Scientist: The starting design is a 77-residue minibinder against an eL8/eL30/eS12/Gadd45 domain-containing ribosomal protein from Gemmatimonadota.

The target sequence is MGQRSDPPRTASRLLRGLGLARRAGQLRVGVDAVQRAIRRSEAAAVVIASDAPPQVQRKLERLLSSHSLPHTVVLDGDRLGRAVGRERVVALAVTEESLGHRVLELARALEG

The binder sequence is MRELRRRFLELADELEEKFGDSDEIREIVNDFREFLLFMFESAEKRGHHHHDEEDEERILRFFEAAIEYIKEEIREQ

The two are predicted to dock like this:
């Protein structure tokens, strides 16, 4: 009733934001890079593909929980990969705090 | 920071005017405008606690990335 989101448009905006973050040096790409960013306190938010292997997702979520970092599970690895100039990517870390917050907001709108 | 925001918004308006007939370019410019406005608002909230130069540098990097993205999309058309 009060829903004004447009899921295809929201997904497109989220993906463009990630691509821009990568080009601006504000994104870490891939499971190993994301884990390093979390441990170094460089990550503001983490994006995990909905089709990430369950073992990978659980490992990342445990690390995120122990560092009190927010994350979202959205889209899929092929779409995330294309957004950042790769074929397939199952984990991304946004390192800029304002951008990370916005990415999480857009991901929540996709769930809705 | 206000001057940088004004310049970014003016450029976004110019891009929409020149390339607005393309739905794809229009969407890209709108997305970038929304992200940039969000970053400017966040930087203004932090202005009492931070050096403006660091916030401007982060925003400038993002803006430069957006320009490169748009240039690539225009070439592909």
């Amino acid at each position: 009733m009060g829903q004004r989101s447009d899921p295809p448009r929201t997904a497109s905006r989220l993906l463009r934001g990630l691509g821009l973050a990568r080009r601006a040096g504000q994104l870490r790409v891939g499971v190993d890079a994301v884990q390093r960013a979390i441990r170094r306190s460089e990550a503001a938010a983490v994006v995990i593909a909905s089709d990430a292997p369950p073992q990978v997702q659980r490992k990342l979520e445990r690390l995120l929980s122990s560092h009190s970092l927010p994350h979202t599970v959205v889209l899929d690895g092929d779409r995330l990969g294309r957004a950042v100039g790769r074929e397939r990517v199952v984990a991304l870390a946004v390192t800029e705090e304002s951008l990370g917050h916005r990415v999480l907001e857009l991901a929540r709108a996709l769930e809705g | 920071m206000r001057e940088l925001r004004r310049r970014f918004l003016e450029l976004a308006d110019e891009l929409e005017e020149k390339f607005g007939d393309s739905d794809e370019i229009r969407e890209i410019v709108n997305d970038f405008r929304e992200f940039l406005l969000f970053m400017f608002e966040s930087a203004e909230k932090r202005g009492h606690h931070h050096h403006d130069e660091e916030d401007e540098e982060r925003i400038l990097r993002f803006f430069e990335a957006a320009i490169e993205y748009i240039k690539e999309e225009i070439r592909e058309q």

How does it sit?

Colleague: Its second and third helices lie against a mostly helical, arginine-rich surface. The binder's D31 pairs with the target's R9, R13 and R16, while its F35 and F62 cover a nonpolar patch around the target's L20 and L99. Every effect described here rests on how a structure prediction model rates the interface, so structures and outcomes are computed, not measured.

Scientist: What about E to V at position 27, with Y to Q at position 69?

Colleague: That variant scores above the start and becomes the reference, the design that later substitutions build on. In helix 2, E27 rests on the target's R9, whereas valine only grazes R9 and R16. In helix 3, Y69 covers the target's R16, L20 and R23, and glutamine keeps only L20. These thinner contacts don't explain the gain, and neither substitution can be credited alone.

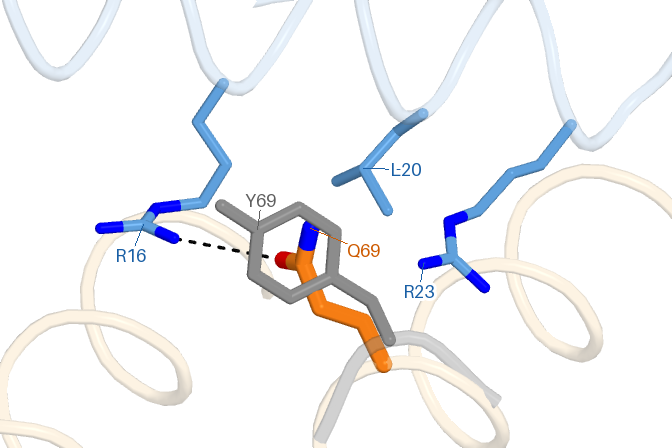
Y to Q at position 69 beside target R16, L20 and R23, with the old side chain gray, the new one orange and target residues blue. Each close-up shows one of several predicted models, with close polar atoms joined by dashes; the text follows the consensus of the predictions, so the two can differ.

Scientist: And D to A at position 31?

Colleague: A large predicted loss, with no reliable pose. This helix 2 aspartate forms salt bridges with the target's R9, R13 and R16. Alanine has no charge to offer them, which probably removes an anchor.

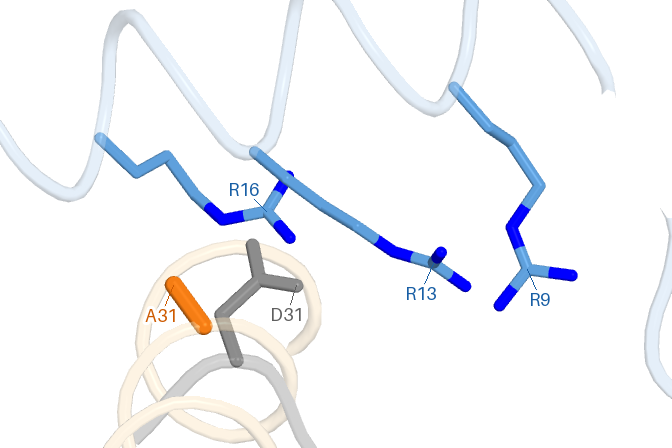
D to A at position 31, with target R9, R13 and R16.

Scientist: What does A to S at position 65 do?

Colleague: It is strongly disfavored by the calculation. A65, in helix 3, nestles against the target's R23 and A24. The variant cannot be placed with confidence, but a hydroxyl may be costly in a snug spot suited to a methyl group.

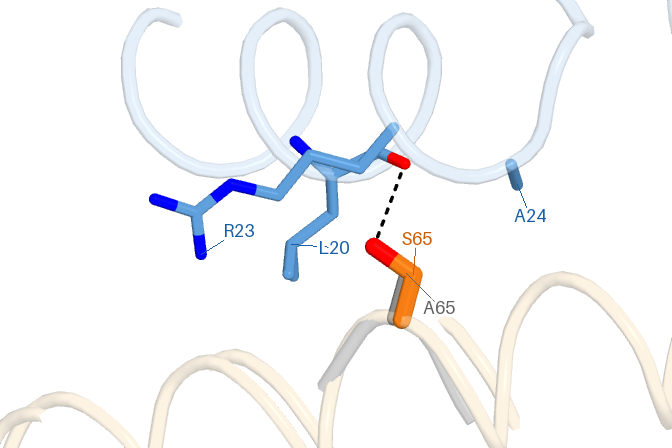
A to S at position 65, near target L20, R23 and A24.

Scientist: Next door, A to R at position 66?

Colleague: Predicted affinity decreases sharply, and the pose becomes uncertain. Alanine sits against the target's L20. A long, charged side chain plausibly suits that nonpolar spot poorly.

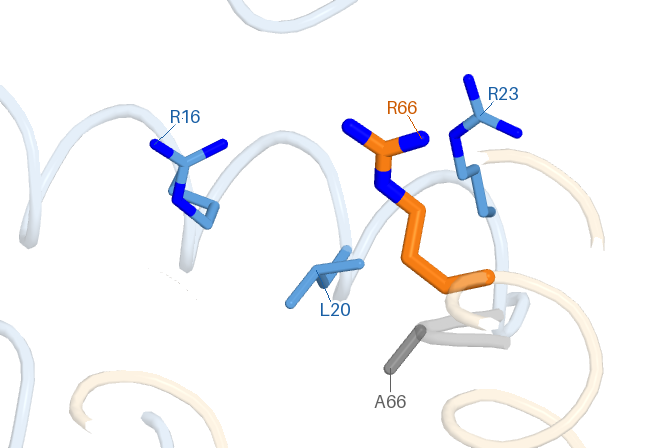
A to R at position 66, overlaid on the earlier design's pose, with target R16, L20 and R23.

Scientist: How does M to L at position 39 fare?

Colleague: It scores far below the reference. The helix 2 methionine lies against the target's E96 and S98, and leucine yields no dependable pose. Both are hydrophobic, so methionine's slim, flexible shape may be what matters.

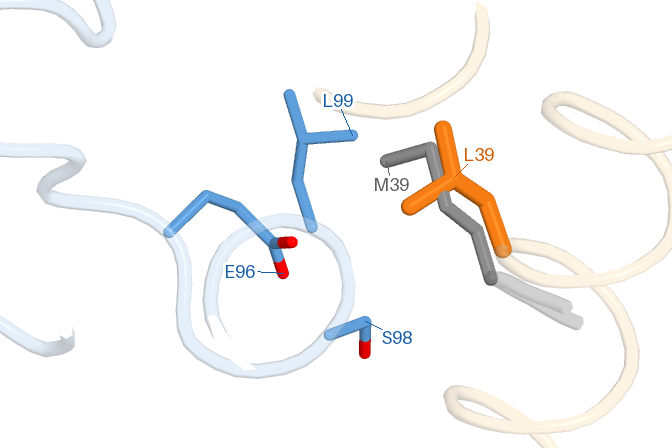
M to L at position 39, beside target E96, S98 and L99.

Scientist: Suppose we combine R to Y at position 58 with E to Y at position 72?

Colleague: The pair is predicted to impair binding severely. Both lie in helix 3. R58 has a salt bridge to the target's E96 and a backbone hydrogen bond with Q26, while tyrosine touches and hydrogen-bonds to E96 only. At 72, a salt bridge to the target's R23 fades to a glancing contact. Losing the charge pairs could explain it, though their shares are unknown.

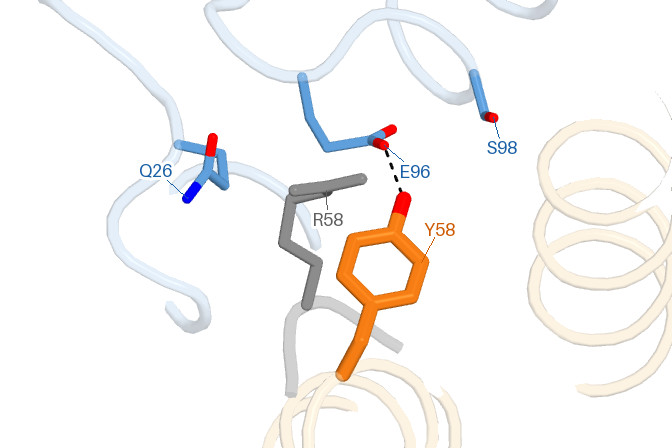
R to Y at position 58, with target Q26, E96 and S98.

Scientist: What about R to Y at position 46?

Colleague: A large predicted loss, leaving no convincing pose. From helix 2, R46 forms a salt bridge with the target's E97 and a hydrogen bond with S98. A stiff, neutral ring presumably cannot replace that flexible positive charge.

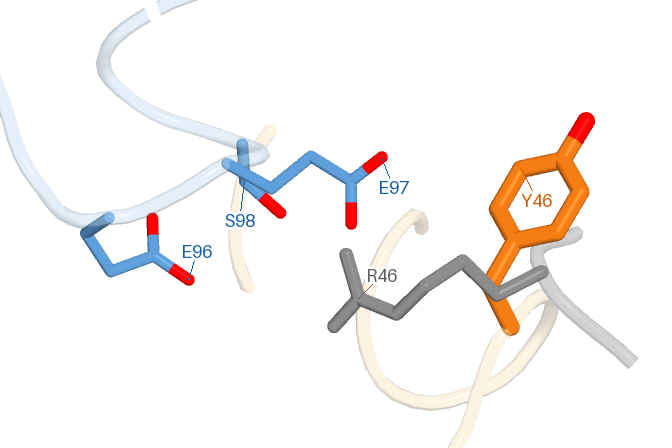
R to Y at position 46, near target E96, E97 and S98.

Scientist: And F to E at position 35?

Colleague: The calculation strongly disfavors it and settles on no trustworthy pose. F35 reaches from helix 2 to the target's R13, G17, L99, R102 and L106. Despite the nearby arginines, this pocket seems to need nonpolar bulk, and burying a carboxylate is expensive.

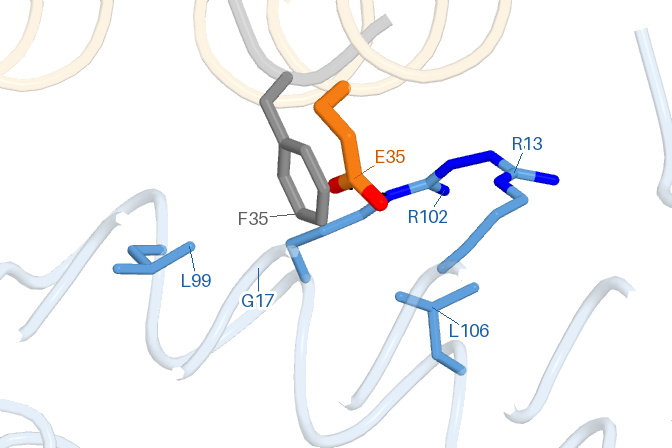
F to E at position 35, among target R13, G17, L99, R102 and L106.

Scientist: One helical turn along, F to S at position 38?

Colleague: Predicted affinity decreases. The ring spans the target's S98, H101, R102 and E105, but serine reaches only R102, so lost coverage is the likely cause.

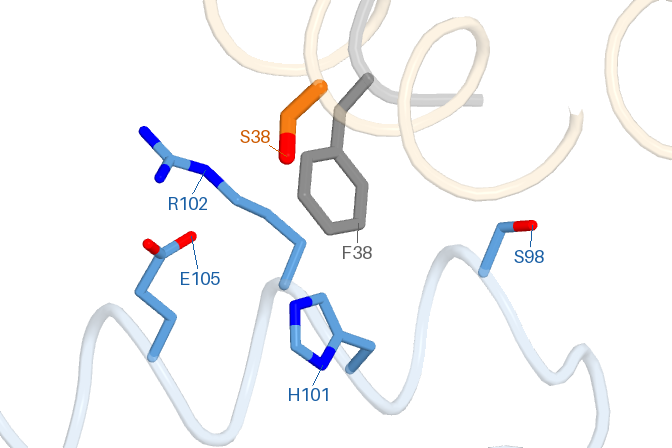
F to S at position 38, with target S98, H101, R102 and E105.

Scientist: What happens with D to E at position 55?

Colleague: It scores below the reference. D55, in helix 3, has no consistent target contact, and glutamate just brushes the target's S98 and R102. The pose shifts, however: the binder's D31 loses its salt bridge to target R13, and its R46 approaches the like-charged target R102. Those changes may account for the loss.

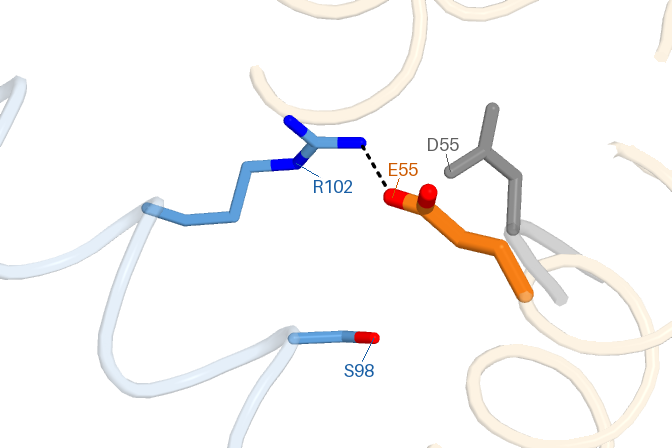
D to E at position 55, with the old binder overlaid on the new pose, near target S98 and R102.

Scientist: How about R to P at position 58, plus Q to N at position 69?

Colleague: The prediction is essentially unchanged, so the reference stays. Proline gives up the salt bridge to the target's E96 but still touches it and keeps the backbone hydrogen bond with Q26. Asparagine, like glutamine, meets the target's L20. That salt bridge therefore looks dispensable, at least in this pairing.

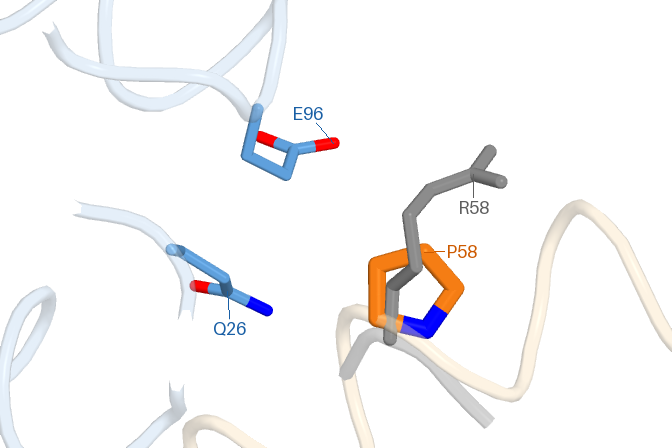
R to P at position 58, beside target Q26 and E96.

Scientist: And F to M at position 38?

Colleague: A predicted loss. Methionine holds on to the target's S98 and R102 but misses H101 and E105. Hydrophobicity alone apparently cannot stand in for the broad ring.

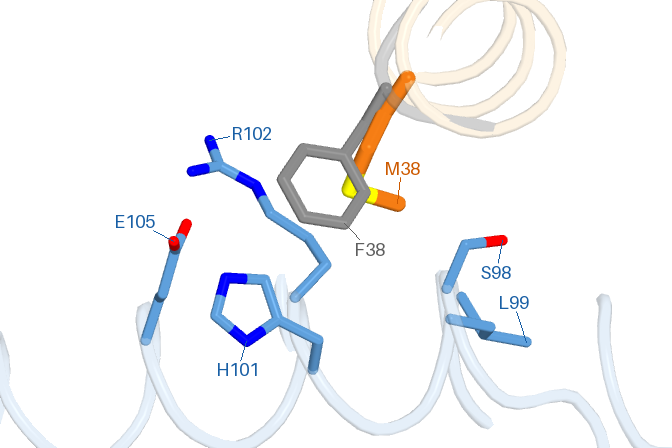
F to M at position 38, with target S98, L99, H101, R102 and E105.

Scientist: What does F to Y at position 32 do?

Colleague: It is predicted to improve binding, and this variant becomes the reference. F32, in helix 2, has no steady contact in the previous reference, whereas tyrosine lies against the target's R16 and L20. A ring with a polar tip plausibly suits this border between charged and nonpolar surface. The binder's F35 and F62 also gain contacts, although its R58 and Q69 lose some.

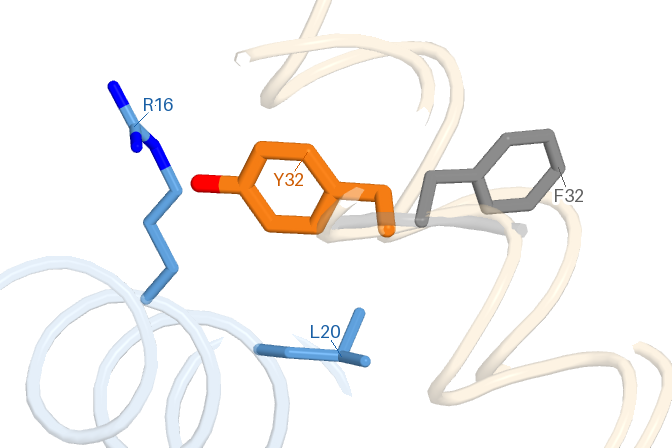
F to Y at position 32, beside target R16 and L20.

Scientist: Then D to E at position 31, with R to Q at position 61?

Colleague: Together they score far below the reference. Glutamate keeps salt bridges to the target's R9 and R16 but loses the one to R13, and the binder's Y32 and F35 come off target L20. Position 61, in helix 3, hardly touches the target either way. The longer acid may fit the arginine cluster poorly, but the variant doesn't isolate it.

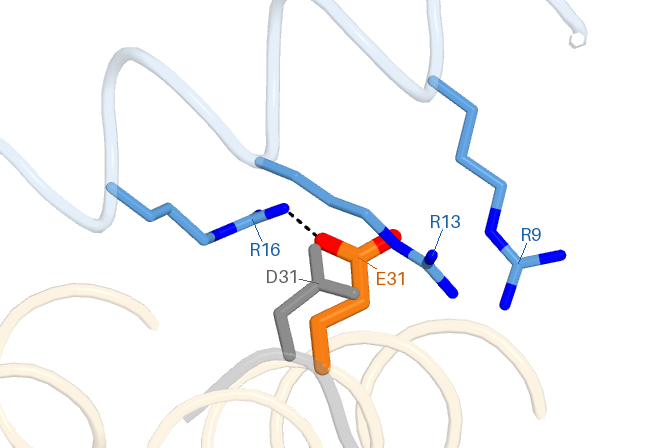
D to E at position 31, with target R9, R13 and R16.

Scientist: What about D to Y at position 31 and A to E at position 66?

Colleague: Predicted affinity drops steeply, and no reliable pose emerges. Tyrosine removes the charge facing the target's three arginines, while glutamate adds one where alanine skims the target's L20. Either could be responsible.

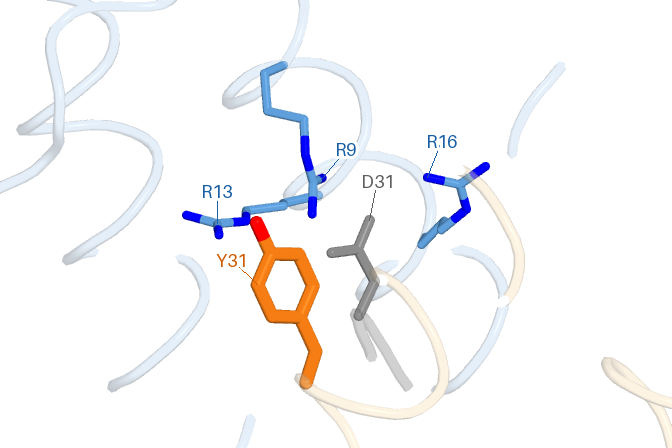
D to Y at position 31, overlaid on the earlier design's pose, with target R9, R13 and R16.

Scientist: And F to H at position 38, alongside F to L at position 62?

Colleague: The combination is disfavored by the calculation. Histidine trades contact with the target's S98 and H101 for R102. In helix 3, leucine retains the target's L20, A24, Q26 and L99 but loses E96. Smaller side chains may cover less surface, though the two effects can't be separated.

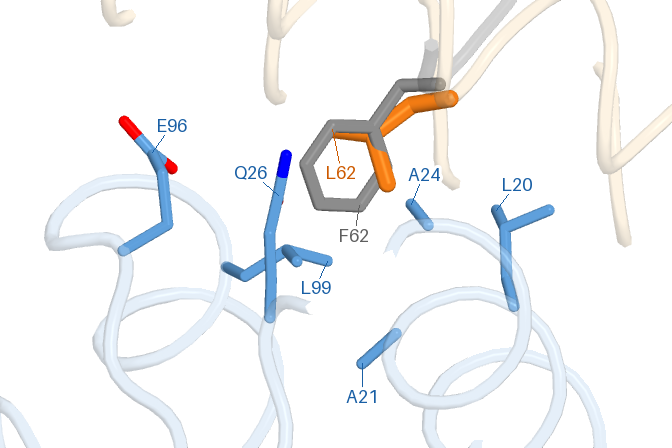
F to L at position 62, among target L20, A21, A24, Q26, E96 and L99.

Scientist: What about Q to L at position 77?

Colleague: A predicted gain, and it is carried forward as the reference. Neither residue makes steady target contact from the binder's C-terminal tail, and the binder's E73 stops packing against target R16. The contacts leave this result unexplained.

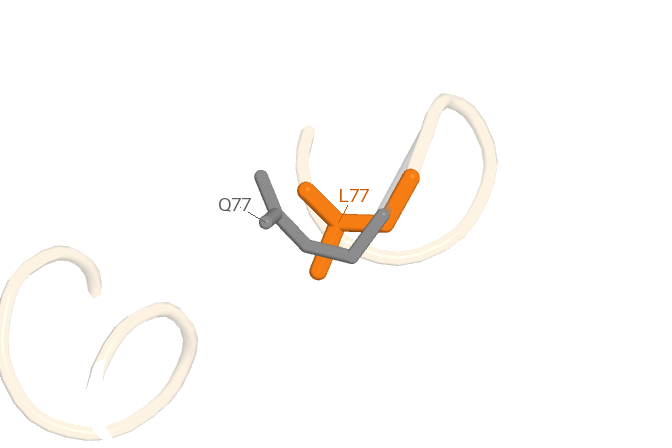
Q to L at position 77, with no target residue close enough to draw.

Scientist: And M to E at position 39?

Colleague: It is predicted to impair binding. Glutamate gains hydrogen bonds to the target's S98 and the backbone of L99, but puts a negative charge beside E96, where methionine simply packs. Repulsion may outweigh the new bonds.

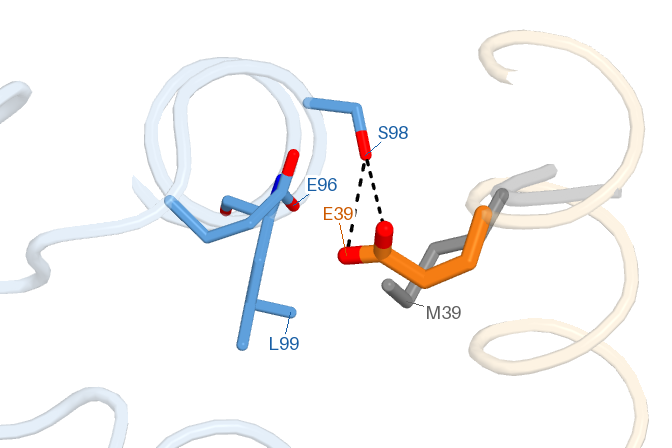
M to E at position 39, with target E96, S98 and L99.

Scientist: Which design comes out best overall?

Colleague: The one carrying E to V at position 27, F to Y at position 32, Y to Q at position 69 and Q to L at position 77. It scores far above the start, with a confidently predicted interface.

Its sequence is MRELRRRFLELADELEEKFGDSDEIRVIVNDYREFLLFMFESAEKRGHHHHDEEDEERILRFFEAAIEQIKEEIREL

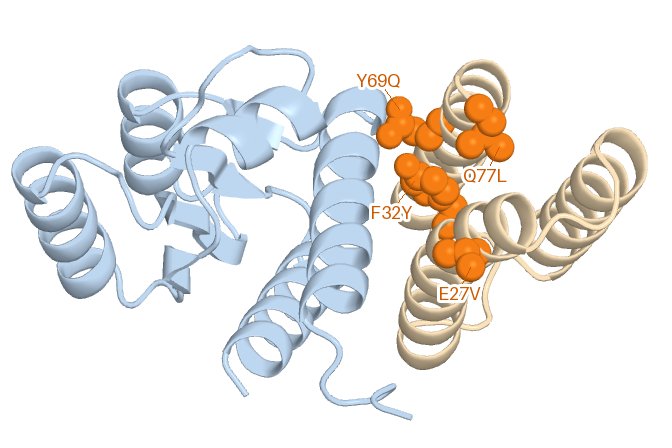
The final complex, with the target pale blue, the binder pale orange and side chains that differ from the start as orange spheres.

Scientist: So what does this target want from a binder?

Colleague: The predictions favor aspartate at 31, facing the target's R9, R13 and R16, with aromatic rings nearby: tyrosine at 32 over R16 and L20, phenylalanine at 35 in the pocket by L99 and L106, and phenylalanine at 38 over S98 and R102. The binder's F62 also covers the nonpolar patch and its E72 pairs with target R23, though neither is changed alone.

They also favor methionine at 39, arginine at 46 and alanines at 65 and 66. Avoid removing the charge at 31, shrinking the ring at 38, putting polar or charged groups at 35, 65 or 66, and placing an acid at 39 beside the target's E96.